# A minibinder against a Sen15 domain

An isoleucine in the target's C-terminal loop lies against tryptophan, tyrosine and alanine side chains of the starting binder. The target is a tRNA-splicing endonuclease subunit Sen15 domain-containing protein from Cantharellales, and its partner is a 78-residue minibinder.

Target sequence: MEGHPCVRDPLLELCIAHHVSYKYNDLQTVCARYPKHAQSLFQTYNDMIYVQQWVDVNVVEIAELSRAIVTGRKAADEPMRIVVPCSLSENLSIKWLNDVFQNCSPIPNEIWIGIVGDDSSMVYYKLSKGIVKPPM

Starting binder: GEYKVLAWRSPETGRVYLAFSGDTDESIEIFAILGKLLYSSKRPKIDELSDEEKEEYENWIQIEVPPNDLEKFLLLLQ

Backbone model:
């Protein structure tokens, strides 16, 4: 960082480009609190609102996980979904995945993990508690 | 702690499922497991599980991967 006062914050530029005026202050605060996850959080939030066009999208901090998640609905009459932004470079553990379920209130039956690649590409995986009996 | 992993593919939808259980804090290389399963002919057989293992499935975490997302993921791994 060159310390120049005119250097623009890359996260601020992304928020301005997407007209997130109300949510920007909340998102900026959360990203500053969890800087390791700021890029994946912003890209997931942006994808859910502007690419997937979800509604009721909110950022929720979970102190026990030292990160934030994003909630939203695919449409007004669809159930609320929990999406956990992650970087492709992260390693996940079984303990951490259980902690995600346990620290959401109410404890969900399913969550999604949003994987953000280095090129800002997104892949979502659905995780559920319990095995759906497969048609074998 | 150790962990167990099961993987299967729905013949009707082509979706791939990974299920795992355990209390280990070790990282799961989920993406490497997915890549190995897609390029390996070996798949665990769910019907070989004991009745006790089947009743414990409620504590397992299952990952569902649709075919389109799986192809994108494999391209990212190169």
């Amino acid at each position: 960082m060159e310390g120049h006062p005119c250097v623009r914050d890359p996260l601020l530029e992304l928020c301005i480009a997407h007209h997130v005026s109300y949510k920007y202050n909340d998102l900026q605060t959360v990203c500053a609190r969890y800087p390791k996850h700021a890029q994946s959080l912003f890209q997931t939030y942006n994808d859910m609102i502007y690419v997937q066009q979800w509604v009721d999208v909110n950022v929720v901090e979970i102190a026990e996980l030292s990160r934030a998640i994003v909630t939203g609905r695919k449409a007004a009459d669809e159930p609320m979904r929990i999406v956990v932004p992650c970087s492709l470079s992260e390693n996940l553990s079984i303990k951490w995945l259980n902690d995600v379920f346990q620290n959401c209130s109410p404890i969900p039956n399913e969550i999604w993990i949003g994987i953000v690649g280095d090129d800002s590409s997104m892949v979502y995986y659905k995780l559920s508690k319990g095995i759906v009996k497969p048609p074998m | 702690g150790e962990y167990k992993v099961l993987a299967w593919r729905s013949p009707e939808t082509g979706r791939v499922y990974l299920a795992f259980s355990g209390d280990t804090d070790e990282s799961i290389e989920i993406f490497a497991i997915l890549g190995k399963l897609l390029y390996s002919s070996k798949r665990p057989k769910i019907d070989e599980l004991s009745d006790e293992e089947k009743e414990e499935y409620e504590n397992w975490i299952q990952i569902e991967v649709p075919p389109n997302d799986l192809e994108k993921f494999l391209l990212l791994l190169q």

All structures and effects here are computed, and none has experimental confirmation. Each step mutates the parent sequence, meaning the best binder so far.

That isoleucine is target I131. Nearby, the binder's third strand pairs with the backbone of target K126 and S128, while binder F20 meets a hydrophobic patch at target I94 and L97.

## The third strand and its surroundings

Step 1, Q62V/V65I, improves predicted target engagement. Both mutations lie in the third strand. Binder V62 gives up glutamine's hydrogen bond to target V132 but still pairs with target S128 and touches I131, while binder I65 only grazes target Y125. Valine's preference for strands may help, though neither mutation is tested alone. Both carry forward.

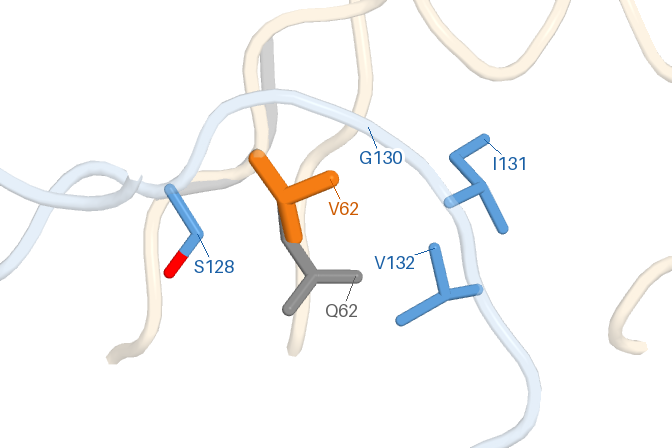
Q62V beside target S128, I131 and V132, with the old side chain gray, the new one orange and target residues blue. In every panel, a dashed line is a polar contact in that particular model; the text counts only contacts that most of the models share.

In step 2, the I61D/V62S variant shows far weaker predicted binding and cannot be placed reliably on the target. Binder I61 normally rests among target L97, N98, F101 and L127. Burying a charge there is probably costly, and serine also offers less nonpolar surface to target I131.

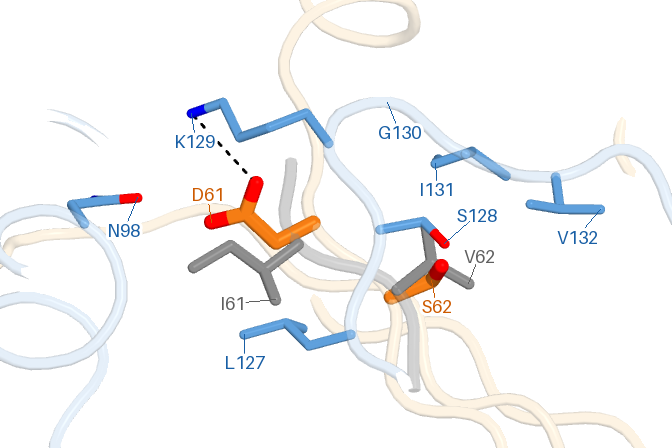
I61D/V62S near target N98, L127, S128 and I131.

Step 3, A19K/F20Y/E26S, is predicted to reduce affinity sharply, leaving the binding geometry uncertain. In the parent's second strand, A19 meets target I131 and F20 meets target I94 and L97; its loop residue E26 only brushes target S93. An added charge and hydroxyl may suit those hydrophobic contacts poorly.

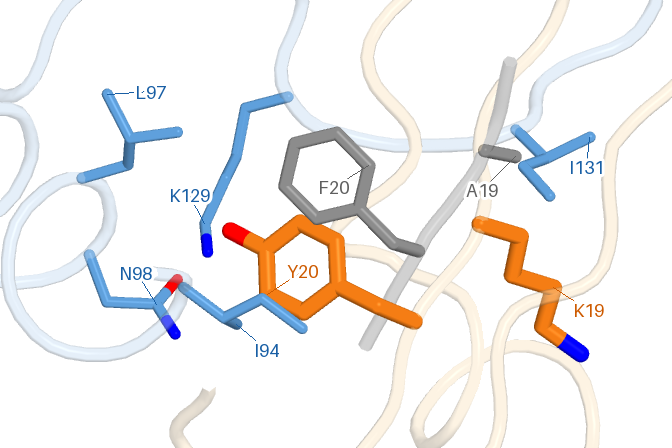
F20Y and A19K, overlaid on the parent's pose, near target I94, L97 and I131.

With R43K/V62F in step 4, the binder is expected to hold the target less firmly, and no dependable arrangement emerges. The parent's loop residue R43 touches target P134. Lysine may lose that contact, or phenylalanine may crowd target I131.

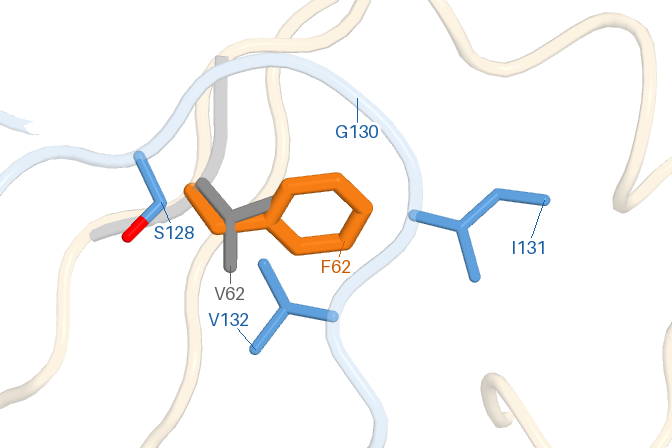
V62F beside target S128 and I131.

Step 5, A19G/F31M, shifts predicted binding unfavorably, with no trustworthy placement. Glycine removes the methyl group that meets target I131 and may loosen the second strand. Binder F31, in the first helix, has no stable target contact in this parent, so its contribution is unclear.

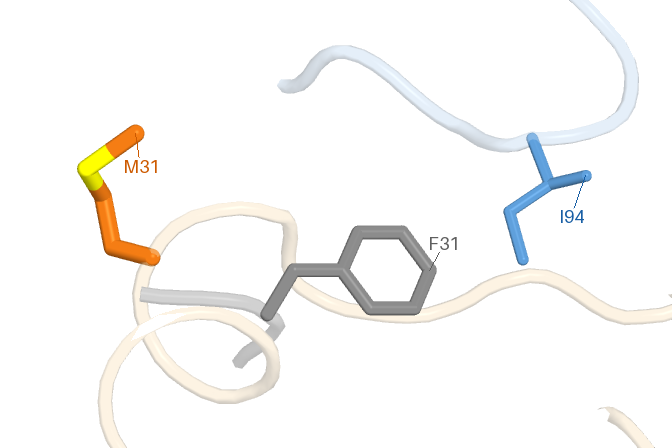
F31M, overlaid on the parent's pose, near target I94.

Step 6 makes K54Y/V62K; predicted binding diminishes and the complex is poorly defined. Binder K54, in the second helix, has no lasting target contact to lose. Lysine at 62 would replace a compact hydrophobic neighbor of target I131 with a long, charged one.

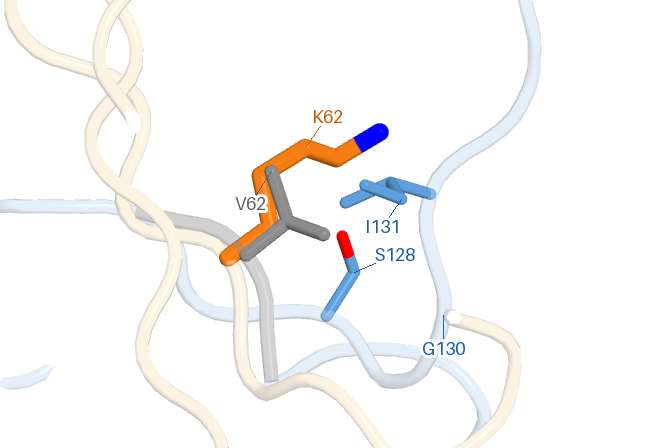
V62K beside target S128, G130 and I131.

## The binder's loops and third helix

In step 7, I28N/F73S lowers predicted engagement and leaves the binder's position unresolved. The parent's loop residue I28 bonds to target L92 through the backbone, and its third-helix F73 lies against target Y125. Losing that aromatic packing is one plausible cause.

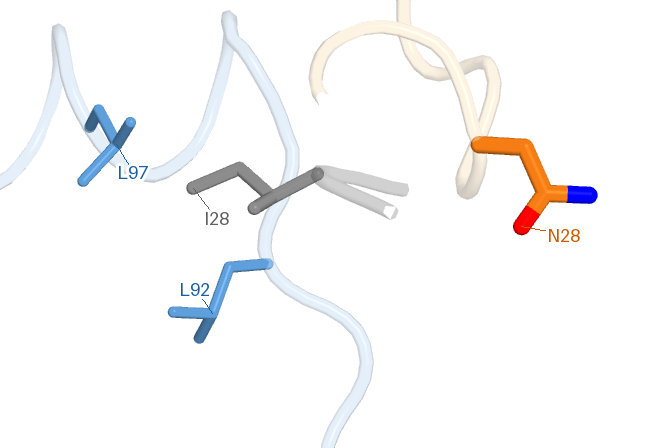
I28N, overlaid on the parent's pose, near target L92 and L97.

The D25Y/V62A variant of step 8 shows much weaker computed binding, without a reliable structure. Tyrosine removes a negative loop charge beside target K95, while alanine offers less surface to target I131 and favors strands less than valine. Either could matter.

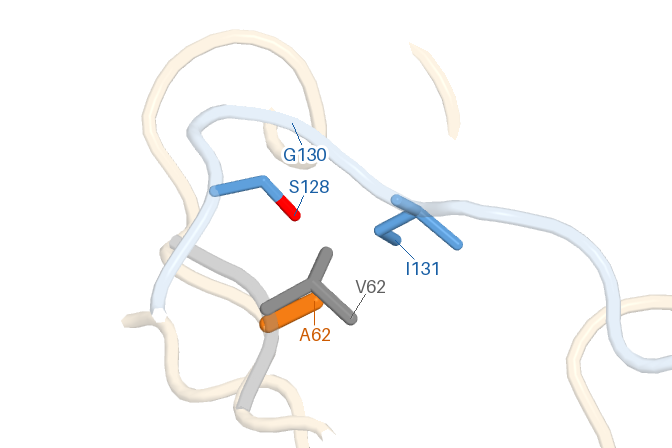
V62A beside target S128, G130 and I131.

Step 9, S27N/E29N/D69Q, is predicted to enhance affinity. The new loop asparagines, like their predecessors, only skim target N91. In the third helix, binder Q69 lightly touches target V123 as well as Y125, and binder K72 gains packing against target V123. These small changes do not clearly explain the gain. All three mutations join the parent sequence.

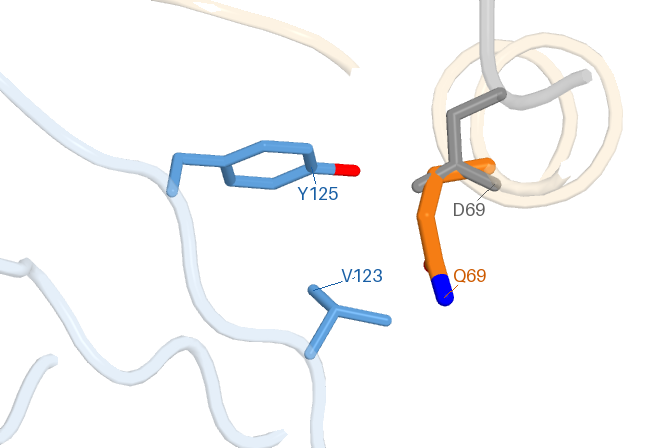
D69Q near target V123 and Y125.

With E26L/E64P in step 10, the modelled hold is far weaker and no convincing complex forms. Binder E26 is marginal to the interface, but E64 pairs its backbone with target K126. Proline lacks an amide hydrogen and restricts the backbone, so it probably disrupts this strand pairing.

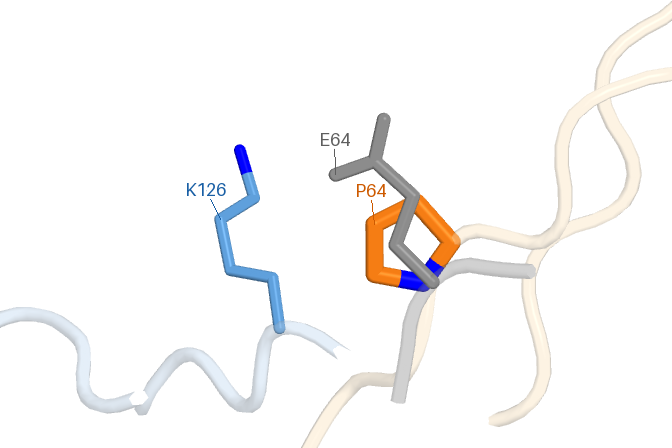
E64P opposite target K126.

Step 11, P44K/W60K, shifts predicted binding strongly for the worse, and the binder's placement becomes uncertain. Both original loop residues touch target I131, and binder W60 also bonds to the backbone of target G130. Lysines likely make a poor substitute for this nonpolar cover.

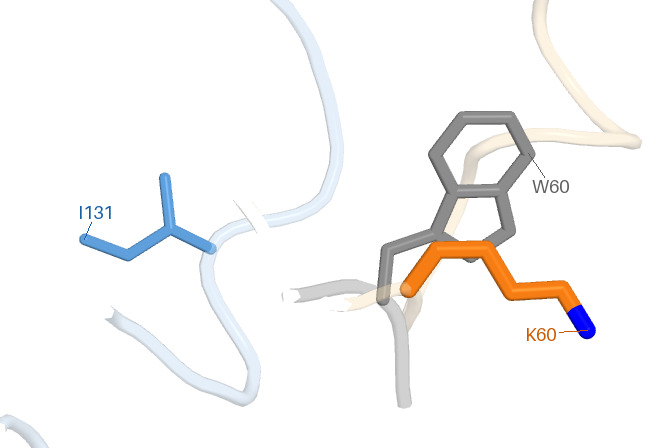
W60K beside target I131.

Step 12 makes D25A/I65R; predicted binding diminishes. Binder positions 25 and 65 still touch target K95 and Y125, respectively. Despite new loop contacts, the third helix loses its packing against target L88, V123 and Y125, suggesting that arginine may disturb that hydrophobic junction.

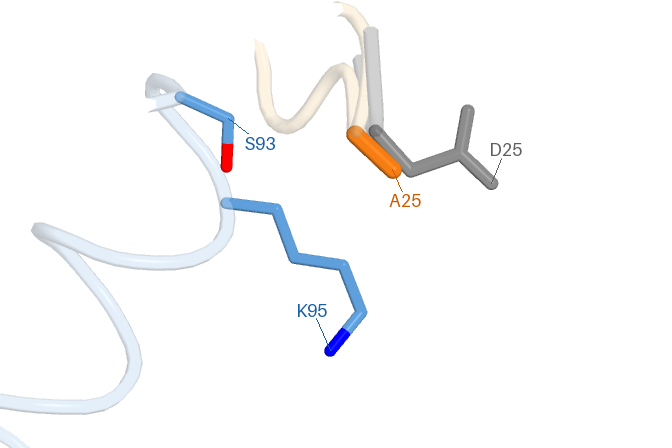
D25A near target S93 and K95.

## The target's two loops

In step 13, I28Q/I46F greatly improves predicted engagement. Where binder loop residue I46 touches target V132, F46 reaches target I131, K133 and P134, a surface that plausibly suits a broad ring. Binder Q28 loses the backbone bond to target L92, but binder N27 and N29 gain hydrogen bonds to the target loop at E90 and N91. Either region could supply the benefit, and both mutations carry forward.

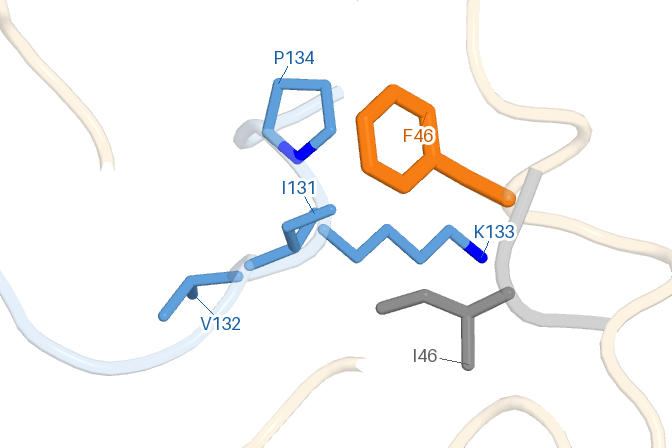
I46F beside target I131, V132, K133 and P134.

The N29M/I61M/K72T variant of step 14 shows essentially unchanged predicted binding. Binder M29 loses the bonds to target E90 and N91, and T72 loses contact with target S121 and V123. Binder M61 keeps target L127 and trades target L97 for F101, S128 and K129. Together with new bonds to target N98, this may offset the losses. The parent sequence stays.

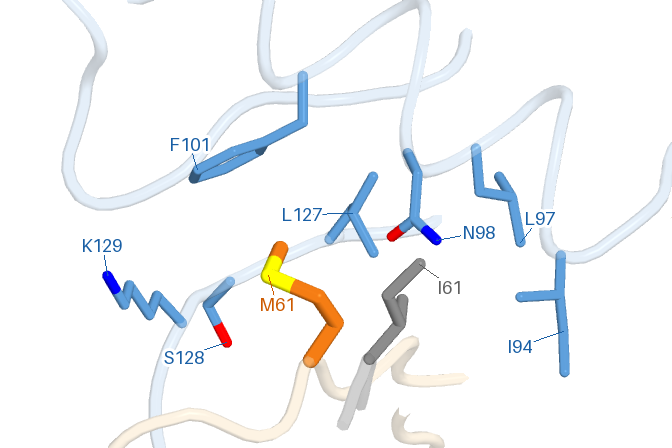
I61M among target L97, F101, L127 and K129.

## The helices flanking the paired strand

Step 15, K54Y/F73L, is predicted to reduce affinity greatly. Unlike lysine, binder Y54 packs and hydrogen-bonds along target I131 to K133. However, binder L73 touches target Y125 without the former hydrogen bond, I61 leaves target L97, and E64 loses its salt bridge to target K126. New contacts may come at the expense of established ones.

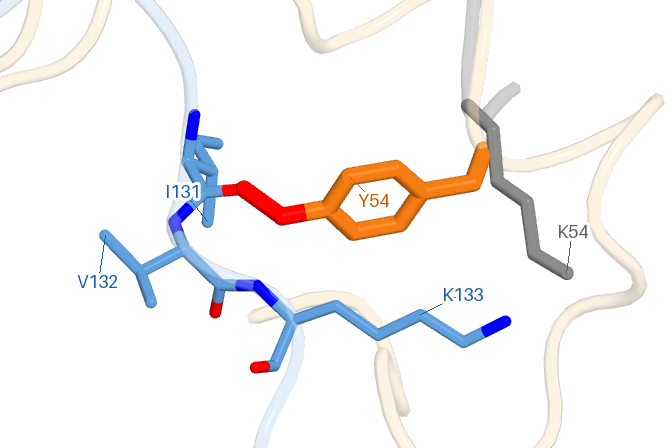
K54Y beside target I131, V132 and K133.

With G22E/K54Y in step 16, the binder is expected to hold far less firmly. Binder Y54 again reaches the target's tail, while loop residue E22 loses glycine's faint contact with target I94. Binder W60, I61 and Q69 lose packing against target I131, L127 and Y125, respectively, suggesting a poorer overall fit.

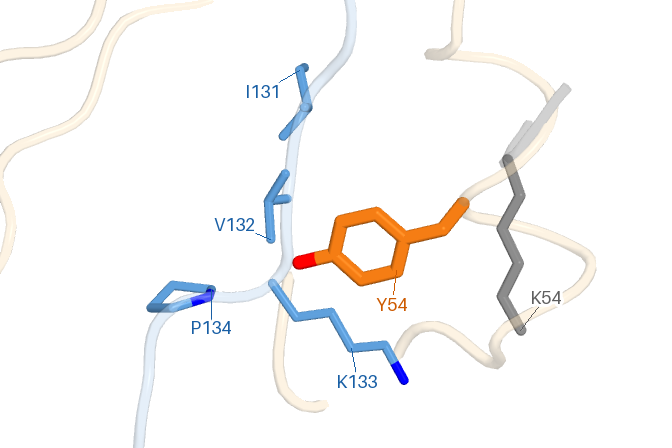
K54Y alongside target I131 through P134.

Step 17, T24I/K54Y/P66E, shifts computed binding very unfavorably. Binder I24 gains a backbone bond to target N98, Y54 meets target V132 and K133, and loop position 66 remains without stable contact. Binder N29 loses its bond to target E90, but the contacts hardly explain so large a drop.

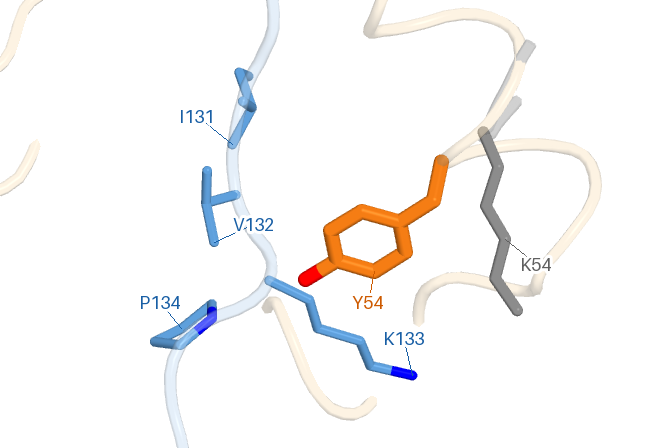
K54Y near target V132 and K133.

Step 18 makes G22A/V62Q/F73L; predicted binding falls steeply. Binder A22 only grazes target N98. Restored Q62 keeps the strand pairing but lacks valine's packing against target I131, and binder L73 again loses the hydrogen bond to target Y125. Binder L76 also leaves that tyrosine, so the damage may be spread across both patches.

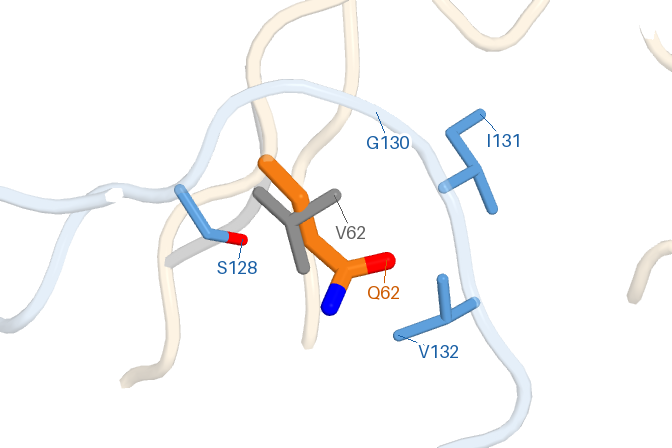
V62Q beside target S128, I131 and V132.

In step 19, K36R/K54Y greatly reduces predicted engagement. Binder position 36, in the first helix, makes no persistent target contact with either side chain. Binder Y54 spreads along target I131 to P134, while contacts elsewhere with target N91, S93 and Y125 disappear. Every K54Y variant fares worse, which casts suspicion on the tyrosine, although it is never tested alone.

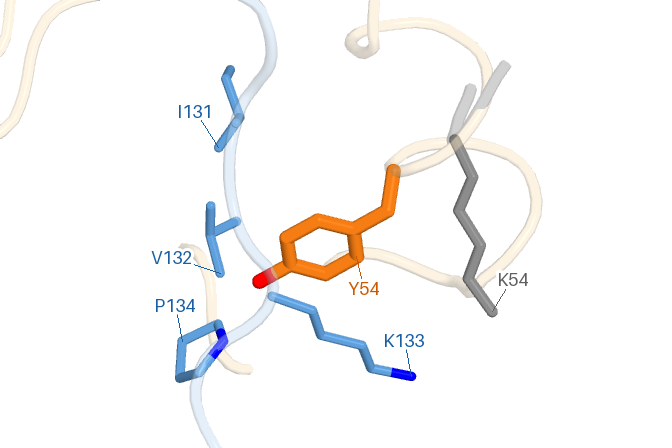
K54Y with target I131, V132, K133 and P134.

## The whole interface

The best design comes from step 13. It carries S27N/I28Q/E29N/I46F/Q62V/V65I/D69Q and is predicted to bind far better than the start, with a confidently modelled interface.

Final binder: GEYKVLAWRSPETGRVYLAFSGDTDENQNIFAILGKLLYSSKRPKFDELSDEEKEEYENWIVIEIPPNQLEKFLLLLQ

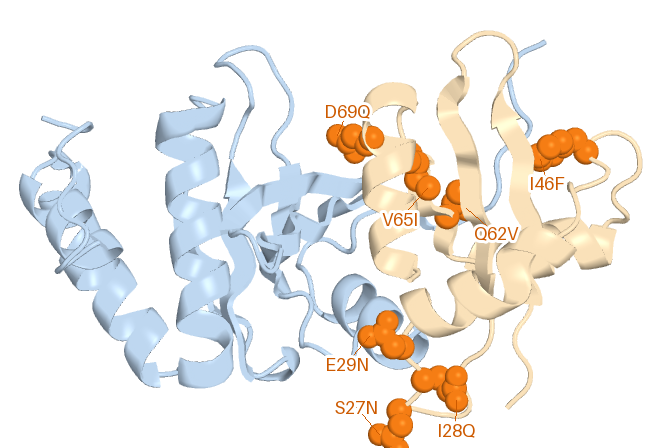
The final complex, with the target pale blue, the binder pale orange and side chains that differ from the start as orange spheres.

The predictions favor a nonpolar enclosure for target I131: aromatic binder residues W8, F46, Y57 and W60, with compact A19 and V62. They also favor a regular third strand, with binder V62 and E64 paired to target S128 and K126.

Hydrophobic binder residues F20, I30 and I61 cover the patch around target I94, L97 and L127, and methionine at 61 appears tolerable. Binder I65, F73 and L76 cover target Y125. At the edges, polar binder residues N27 and N29 bond to the target's E90–N91 loop, and acidic D47 and E64 pair with target K133 and K126.

Because the mutations come in groups, individual preferences remain inferences. With that caution, the predictions argue against charges in the hydrophobic patches, proline in the paired strand, losing the ring at binder position 73, and tyrosine at 54, even when it adds contacts.